The target is the acyl carrier protein of Corticibacter populi: MTHEQQIRLIAAETMGVPVSEVSDDTQITDWRHMTIINDETCIALQINISASDAAQCRTVGDYIALVRGKR

The starting binder is a nanobody, numbered sequentially along its chain rather than by an antibody scheme: QVQLQESGGGLVQAGSSLRLACAATGSDFLIQSMGWYRQAPGKQRGMVAIISSGGRTNYADSVKGRFTISRDNAKNTVYLQMNSLKPEDTATYYCHAYALPLWSDPPVNYNYWGQGTQVTVSS

Backbone model:
Amino acid sequence: MTHEQQIRLIAAETMGVPVSEVSDDTQITDWRHMTIINDETCIALQINISASDAAQCRTVGDYIALVRGKR
Amino acid sequence: QVQLQESGGGLVQAGSSLRLACAATGSDFLIQSMGWYRQAPGKQRGMVAIISSGGRTNYADSVKGRFTISRDNAKNTVYLQMNSLKPEDTATYYCHAYALPLWSDPPVNYNYWGQGTQVTVSS
């Protein structure tokens, strides 16, 4: 499973939607969801992204790009 | 505020097992990841194991295959099953929780630490 696929799965699980409904344009409007997505992703990928950096993301695509920049 | 209560430490012989537990209590917080860190005298505190609220885990290489972290989200309790203990595992073990206040805007996560429980493994 690629890192992008893992992030989409984590986002889907957190937001309570099927992963097939998650695209780069999918918005993360609940900041609590964004903090959970970031915590899960950082543990899964063994990376470190601050909650404040993650909070700047508005969409799943924004978050994937942020993660790629930290790898 | 989140309060962490550790239990389960002690003195055991090498090859034995111990199970640590840590219960998180508090109101108006979302508990995210929980975990265990350890510190031996003269050494820096290091990660042993962490577990996300969704059950994803990460382990220090030195404990992989011997230690298992688990959690009970209904009780906000994290456990560390420590098998095949070695003298090198001797340390103070600290519970850690990463928690988000429900009133936070923008999000600010806080790190919470327990008081520590001693694990001593004799040869």
């Amino acid at each position: 499973m690629t890192h992008e696929q893992q992030i989409r799965l984590i986002a889907a699980e957190t937001m309570g939607v099927p992963v097939s409904e998650v695209s780069d344009d999918t918005q993360i409007t609940d900041w609590r969801h964004m903090t959970i997505i970031n915590d899960e992703t950082c543990i899964a990928l063994q990376i470190n992204i601050s909650a404040s950096d993650a909070a700047q993301c508005r969409t799943v695509g924004d978050y994937i790009a942020l993660v790629r920049g930290k790898r | 505020q989140v309060q962490l209560q550790e239990s389960g430490g002690g003195l055991v012989q090498a090859g034995s097992s111990l199970r640590l537990a840590c219960a998180a209590t508090g109101s108006d917080f979302l508990i995210q990841s929980m975990g265990w860190y350890r510190q031996a005298p003269g050494k820096q505190r290091g990660m042993v194991a962490i577990i996300s609220s969704g059950g994803r885990t990460n382990y220090a290489d030195s404990v992989k295959g011997r230690f298992t972290i688990s959690r009970d989200n209904a009780k906000n309790t994290v456990y560390l099953q420590m098998n095949s203990l070695k003298p090198e595992d001797t340390a103070t073990y600290y519970c850690h929780a990463y928690a988000l206040p429900l009133w936070s805007d923008p999000p600010v996560n806080y790190n919470y630490w327990g008081q520590g429980t001693q694990v001593t493994v004799s040869s």

The site is mostly helical. It includes the target's acidic E13, D39 and E40, nonpolar I10, W31, I36 and I43, and T35, R32 and the loop residue Q46. The nanobody's CDR1 starts out facing T35 and D39, CDR2 gathers around E40, and CDR3 lies against W31 and T35.

Every structure and outcome here is computed, and none comes from a binding experiment. Each variant is compared with the parent sequence, the best design up to that point.

## Variant 1: S53M/N109S

This pair is predicted to be very harmful. In the parent, S53 of CDR2 hydrogen bonds to the target's E40, while N109 of CDR3 only grazes T35 and A51. The variant has no reliable binding pose. Methionine lacks serine's hydroxyl, making position 53 the likelier cause, though neither mutation is tested alone.

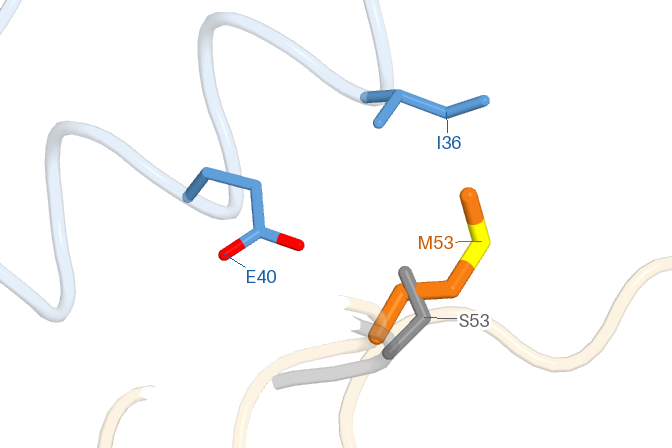
S53M laid onto the parent's pose near the target's I36 and E40, with the old side chain gray, the new one orange and target residues blue. The close-ups each come from a single predicted structure, whose polar contacts are dashed; a bond that most other predictions lack is treated as absent in the text.

## Variant 2: S52D/G54Y

S52D/G54Y is also predicted to be very harmful. Both CDR2 positions originally hydrogen bond to the target's E40, G54 through its backbone, and the mutated nanobody cannot be placed with confidence. Aspartate would bring a negative charge beside that glutamate, and the tyrosine ring might crowd the loop.

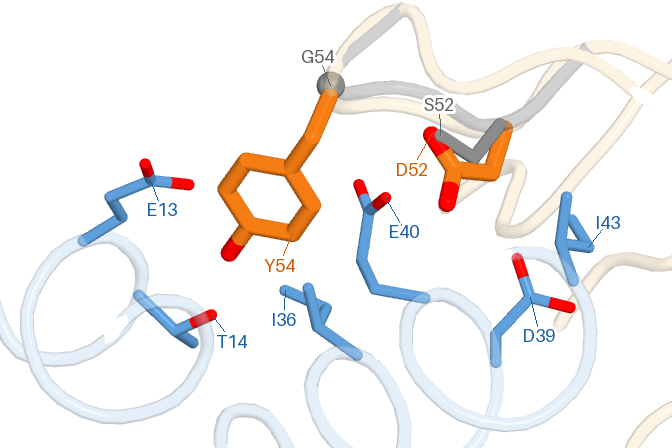
S52D/G54Y laid onto the parent's pose, with target residues including E13, D39 and E40.

## Variant 3: G54K

G54K is predicted to be harmless, with no real gain. Lysine keeps the backbone bond to the target's E40 and adds side-chain contact with it. The binder's I50 and R56 settle against I43, but S53 loses its bond to E40 and R56 its salt bridge to E13. The changes may simply cancel, and the parent stays.

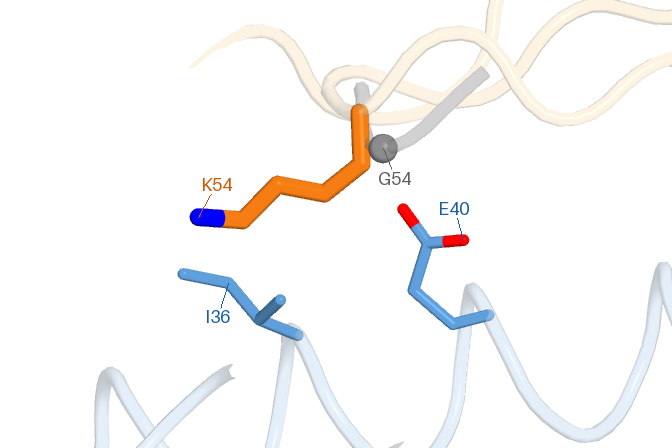
G54K beside the target's I36 and E40.

## Variant 4: N58K

The prediction for N58K is neutral. Lysine in CDR2 still rests against the target's Q46 but loses asparagine's hydrogen bond, while the binder's I50 and Y98 gain contact with I43 and D39 respectively. The bond to Q46 looks dispensable, but the mutation is not kept.

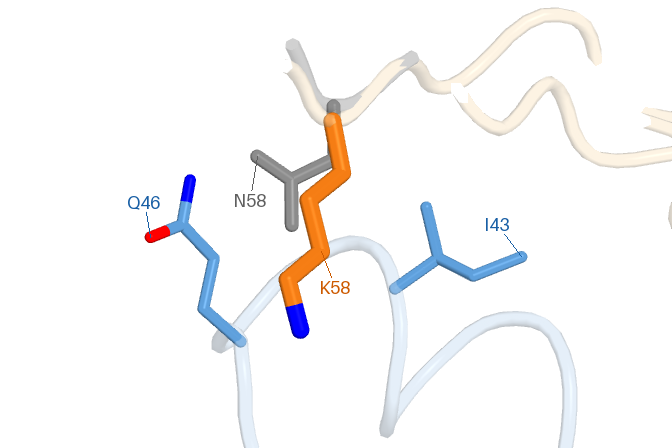
N58K with the target's I43 and Q46.

## Variant 5: S33G/R56N

Together these mutations are predicted to be strongly harmful, and they leave no trustworthy pose. The parent's S33, in CDR1, bonds to the target's D39 through both side chain and backbone. R56, in CDR2, lies against I10 and forms salt bridges with E13 and E40. Glycine removes the hydroxyl and asparagine removes charge and reach, so either could be responsible.

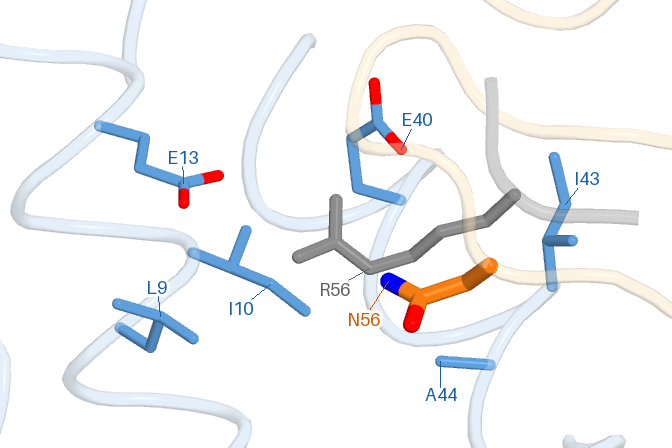
R56N among target residues including I10, E13 and E40.

## Variant 6: S52L/S53V

S52L/S53V is predicted to do great harm. Both CDR2 serines hydrogen bond to the target's E40 in the parent, and without them no convincing complex emerges. Leucine and valine would cover a carboxylate without offering it side-chain donors, which is usually costly.

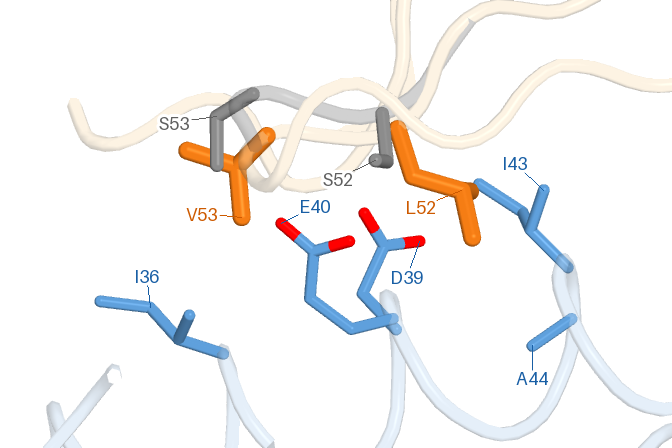
S52L/S53V laid onto the parent's pose near the target's I36, D39, E40 and I43.

## Variant 7: I50L/N58E

This CDR2 pair is predicted to be harmful. The parent's I50 brushes the target's I43, and N58 bonds to Q46; the variant's placement is uncertain. Since lysine is tolerated at 58, the lost bond is an unlikely explanation by itself. A negative charge near an acidic site could matter, as could leucine's different shape.

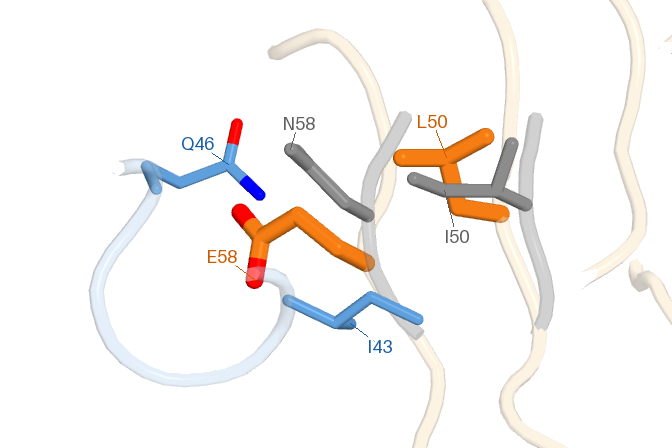
I50L/N58E with the target's I43 and Q46.

## Variant 8: S33G/S104Y

Harm is predicted for S33G/S104Y too, with no dependable pose. Glycine takes away the hydroxyl that bonds to the target's D39, and tyrosine adds bulk where CDR3 lightly meets W31. S33G appears both here and in variant 5, which casts suspicion on it without isolating it.

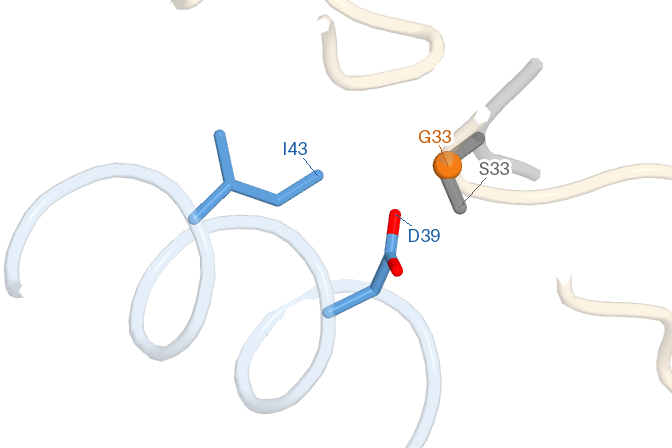
S33G near the target's D39 and I43.

## Variant 9: Q32N/P106R

Q32N/P106R is predicted to be helpful and becomes the parent sequence. In CDR1, the shorter asparagine gives up glutamine's hydrogen bond and contact with the target's T35 and leans on D39 instead. In CDR3, arginine just reaches W31, where proline made no consistent contact.

The binder's S104 also gains a backbone bond to the target's R32, and I50 closes on I43. Replacing a rigid proline may let CDR3 settle better, but the credit belongs to the pair.

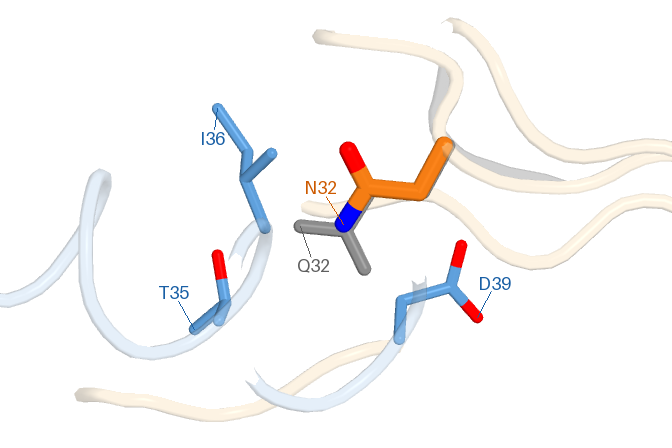
Q32N with the target's T35, I36 and D39.

## Variant 10: S52Y

On its own, S52Y is predicted to be severely harmful. Serine's bond to the target's E40 gives way to a complex that cannot be reliably modelled. Tyrosine has a hydroxyl too, but at the far end of a large ring. With the aspartate and leucine variants, this suggests that position 52 needs a small, neutral donor.

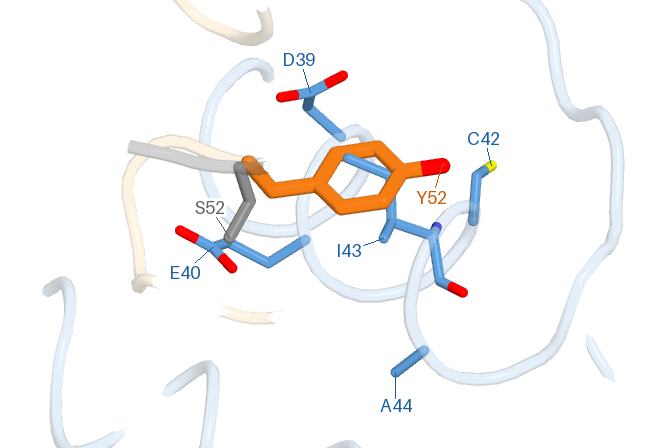
S52Y laid onto the parent's pose, with target residues including D39, E40 and I43.

## Variant 11: S33R/Y98F

This combination is predicted to be helpful and is carried forward. Arginine in CDR1 replaces serine's hydrogen bonds to the target's D39 with a salt bridge and close contact. In CDR3, Y98 only skimmed D39, whereas phenylalanine, lacking the hydroxyl, sits against T35.

Elsewhere, the binder's L100 gains contact with I36, P101 with W31 and R56 with A44, while L30, N32 and N58 loosen from I36, D39 and Q46 respectively. This comparison alone cannot say which mutation helps.

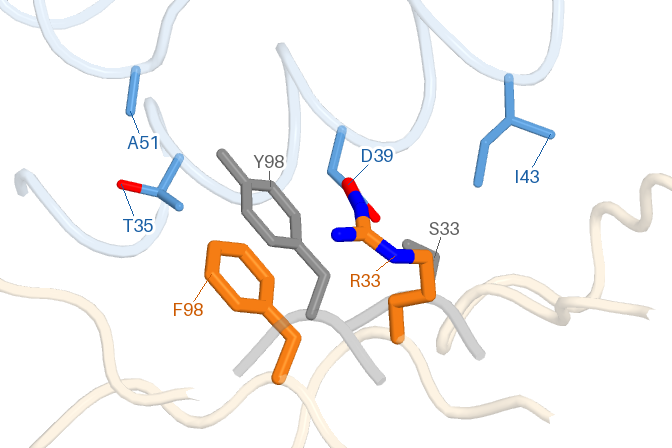
S33R/Y98F with the target's T35, D39, I43 and A51.

## Variant 12: L30N/N58K

L30N/N58K is predicted to be harmful. Leucine in CDR1 lightly touches the target's I36, and asparagine drifts out of contact. Position 58 stays at the fringe of Q46 either way, and the binder's F98 gains contact with D39. N58K was neutral in an earlier parent, so losing the nonpolar leucine is the more plausible cause.

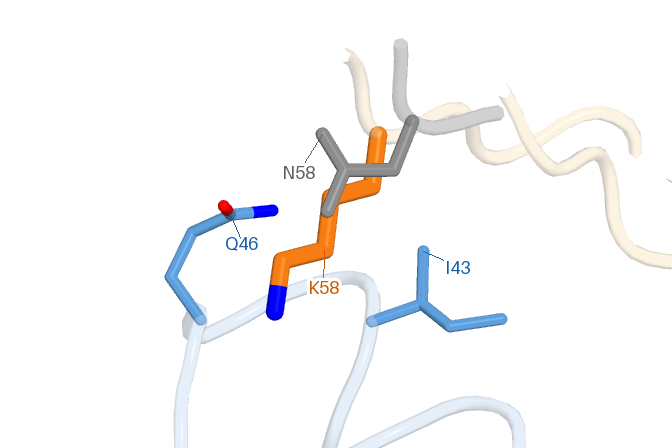
N58K near the target's I43 and Q46.

## Variant 13: N32R/F98Y

The pair is predicted to be highly harmful, and its pose is unresolved. The parent's N32 lies loosely by the target's I36 and D39, with F98 against T35. A long arginine may not fit despite the nearby acid, and the restored hydroxyl may disturb the ring's seating.

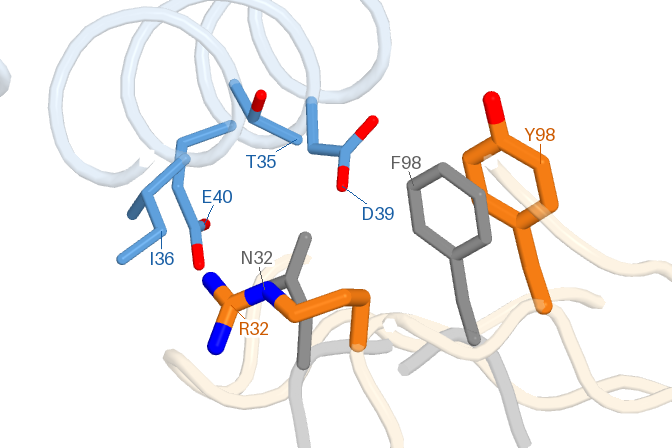
N32R/F98Y with the target's T35, I36, D39 and E40.

## Variant 14: R56L/L102R

A very harmful effect is predicted here, again without a credible pose. The parent's R56 lies along the target's I10, I43 and A44 and pairs with E13 and E40. Leucine could supply nonpolar contact but no salt bridge. Meanwhile, L102R puts a positive charge where CDR3 grazes the target's R32, so both mutations have plausible costs.

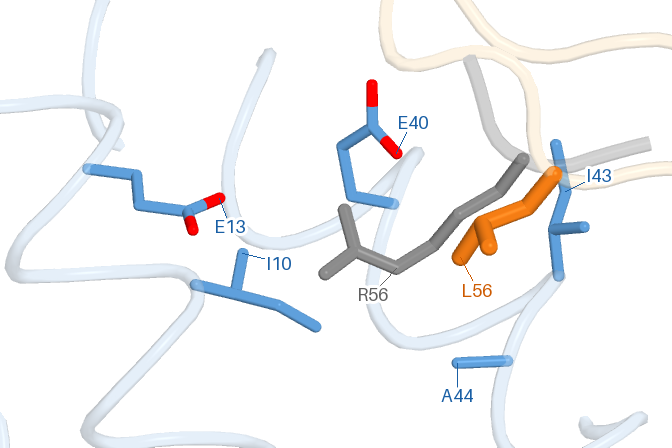
R56L with the target's I10, E13, E40, I43 and A44.

## Variant 15: R33S

Restoring serine is predicted to be very helpful, and this becomes the parent sequence. A hydrogen bond replaces the salt bridge to the target's D39. The binder's N32 gains contact with I36, N58 with Q46 and F98 with D39, although S104 loses a backbone bond to W31. The smaller side chain may let its neighbors approach more closely.

This design differs from variant 9 only by Y98F, so the gain in variant 11 appears to have come from phenylalanine, in spite of the arginine.

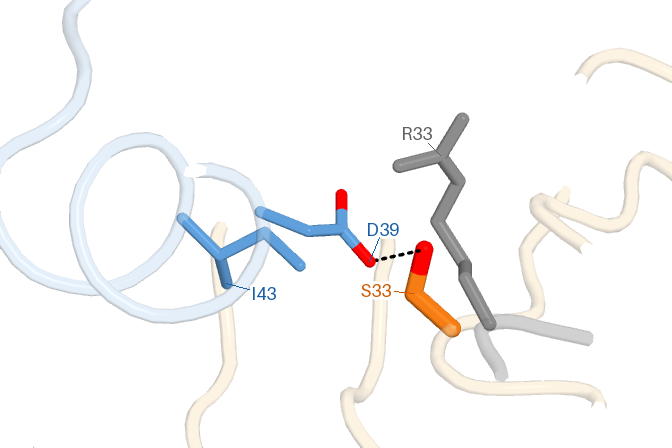
R33S beside the target's D39 and I43.

## Variant 16: G54K

In the new parent, G54K is again predicted to be harmless. Lysine trades glycine's backbone bond to the target's E40 for side-chain contact, and the binder's S33 gains a backbone bond to D39. No salt bridge appears at 54 despite the added charge, and the parent is retained.

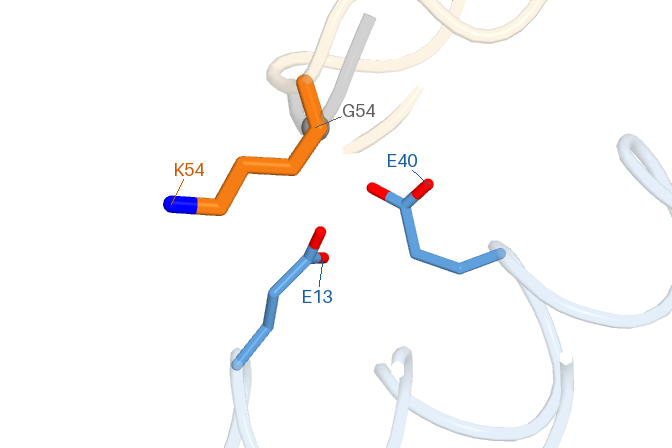
G54K with the target's E13 and E40.

## Variant 17: G54K/F98Y

Adding F98Y to G54K is predicted to be very harmful. K54 touches the target's E40 and keeps the backbone bond, but tyrosine loses phenylalanine's hold on T35 and only skims D39. The binder's N32 and L100 both leave I36, and N32's bond to D39 becomes a simple contact. New contacts from S33 to D39 and L102 to the target's R32 evidently do not compensate.

Because G54K alone is neutral, the added hydroxyl is the likely cause.

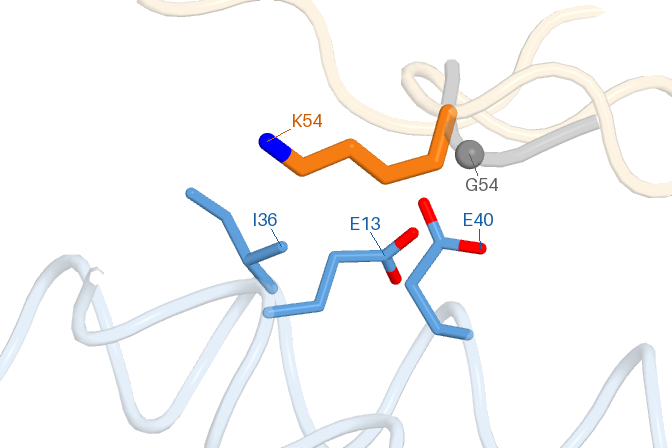
G54K near the target's E13, I36 and E40.

## Variant 18: N58R/F98Y

N58R/F98Y is likewise predicted to be strongly harmful. Arginine rests against the target's Q46 as asparagine did. Tyrosine keeps contact with D39 but again loses T35, while the binder's N32 leaves I36 and Y110 leaves A51. The pattern points to F98Y, though N58R is not tested separately.

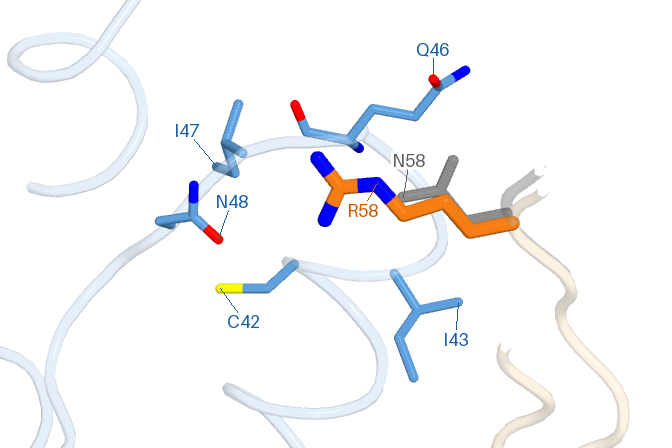
N58R with target residues including I43, Q46 and N48.

## Variant 19: W103R

This CDR3 mutation is predicted to be very harmful, leaving no reliable pose. Tryptophan only brushes the target's R32, so its contacts do not explain an effect this large. The new arginine may repel that residue, or the tryptophan may support the loop's shape.

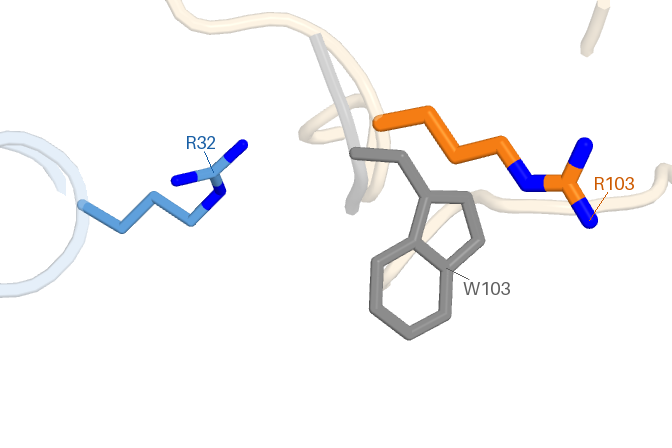
W103R laid onto the parent's pose beside the target's R32.

## The resulting design

The best design is variant 15, which carries Q32N/Y98F/P106R. It is predicted to be far better than the start, with a confidently modelled interface.

Its sequence is: QVQLQESGGGLVQAGSSLRLACAATGSDFLINSMGWYRQAPGKQRGMVAIISSGGRTNYADSVKGRFTISRDNAKNTVYLQMNSLKPEDTATYYCHAFALPLWSDRPVNYNYWGQGTQVTVSS

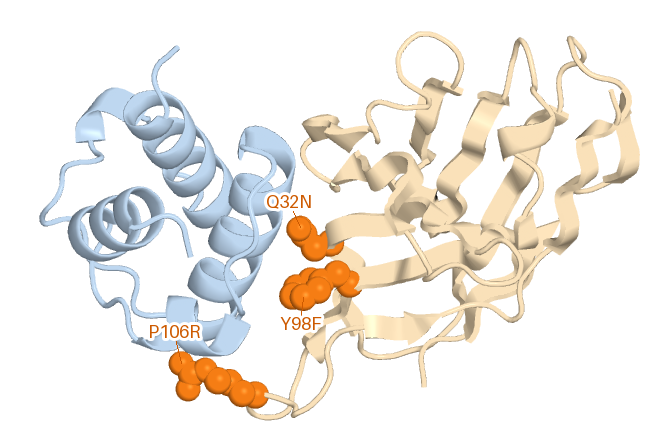
The whole final complex, with the target pale blue, the binder pale orange and the side chains that differ from the start as orange spheres.

## What this target wants from a binder

The predictions favor compact hydrogen-bond donors at the target's central acids: N32 and S33 for D39, and S52, S53 and the G54 backbone for E40. R56 adds a long, positive side chain that reaches E13 and E40 while lying against I10 and A44. Positive charge is no general remedy, however, since serine outperforms arginine at 33 and lysine brings no gain at 54 or 58.

Around these polar contacts, the predictions favor nonpolar side chains, most clearly phenylalanine over tyrosine at 98, against the target's T35. The binder's L30 and L100 cover I36, and I50 meets I43. L100, P101, R106, P107 and Y110 gather around W31, while backbone bonds from CDR3 hold the target's R32.

The clearest things to avoid are a bulky ring at 52, a hydroxyl on the ring at 98, and arginine at 33 or 103. On the weaker evidence of paired mutations, the predictions also disfavor nonpolar replacements for the CDR2 serines, glycine at 33, losing the charge at 56, and acidic side chains in CDR2.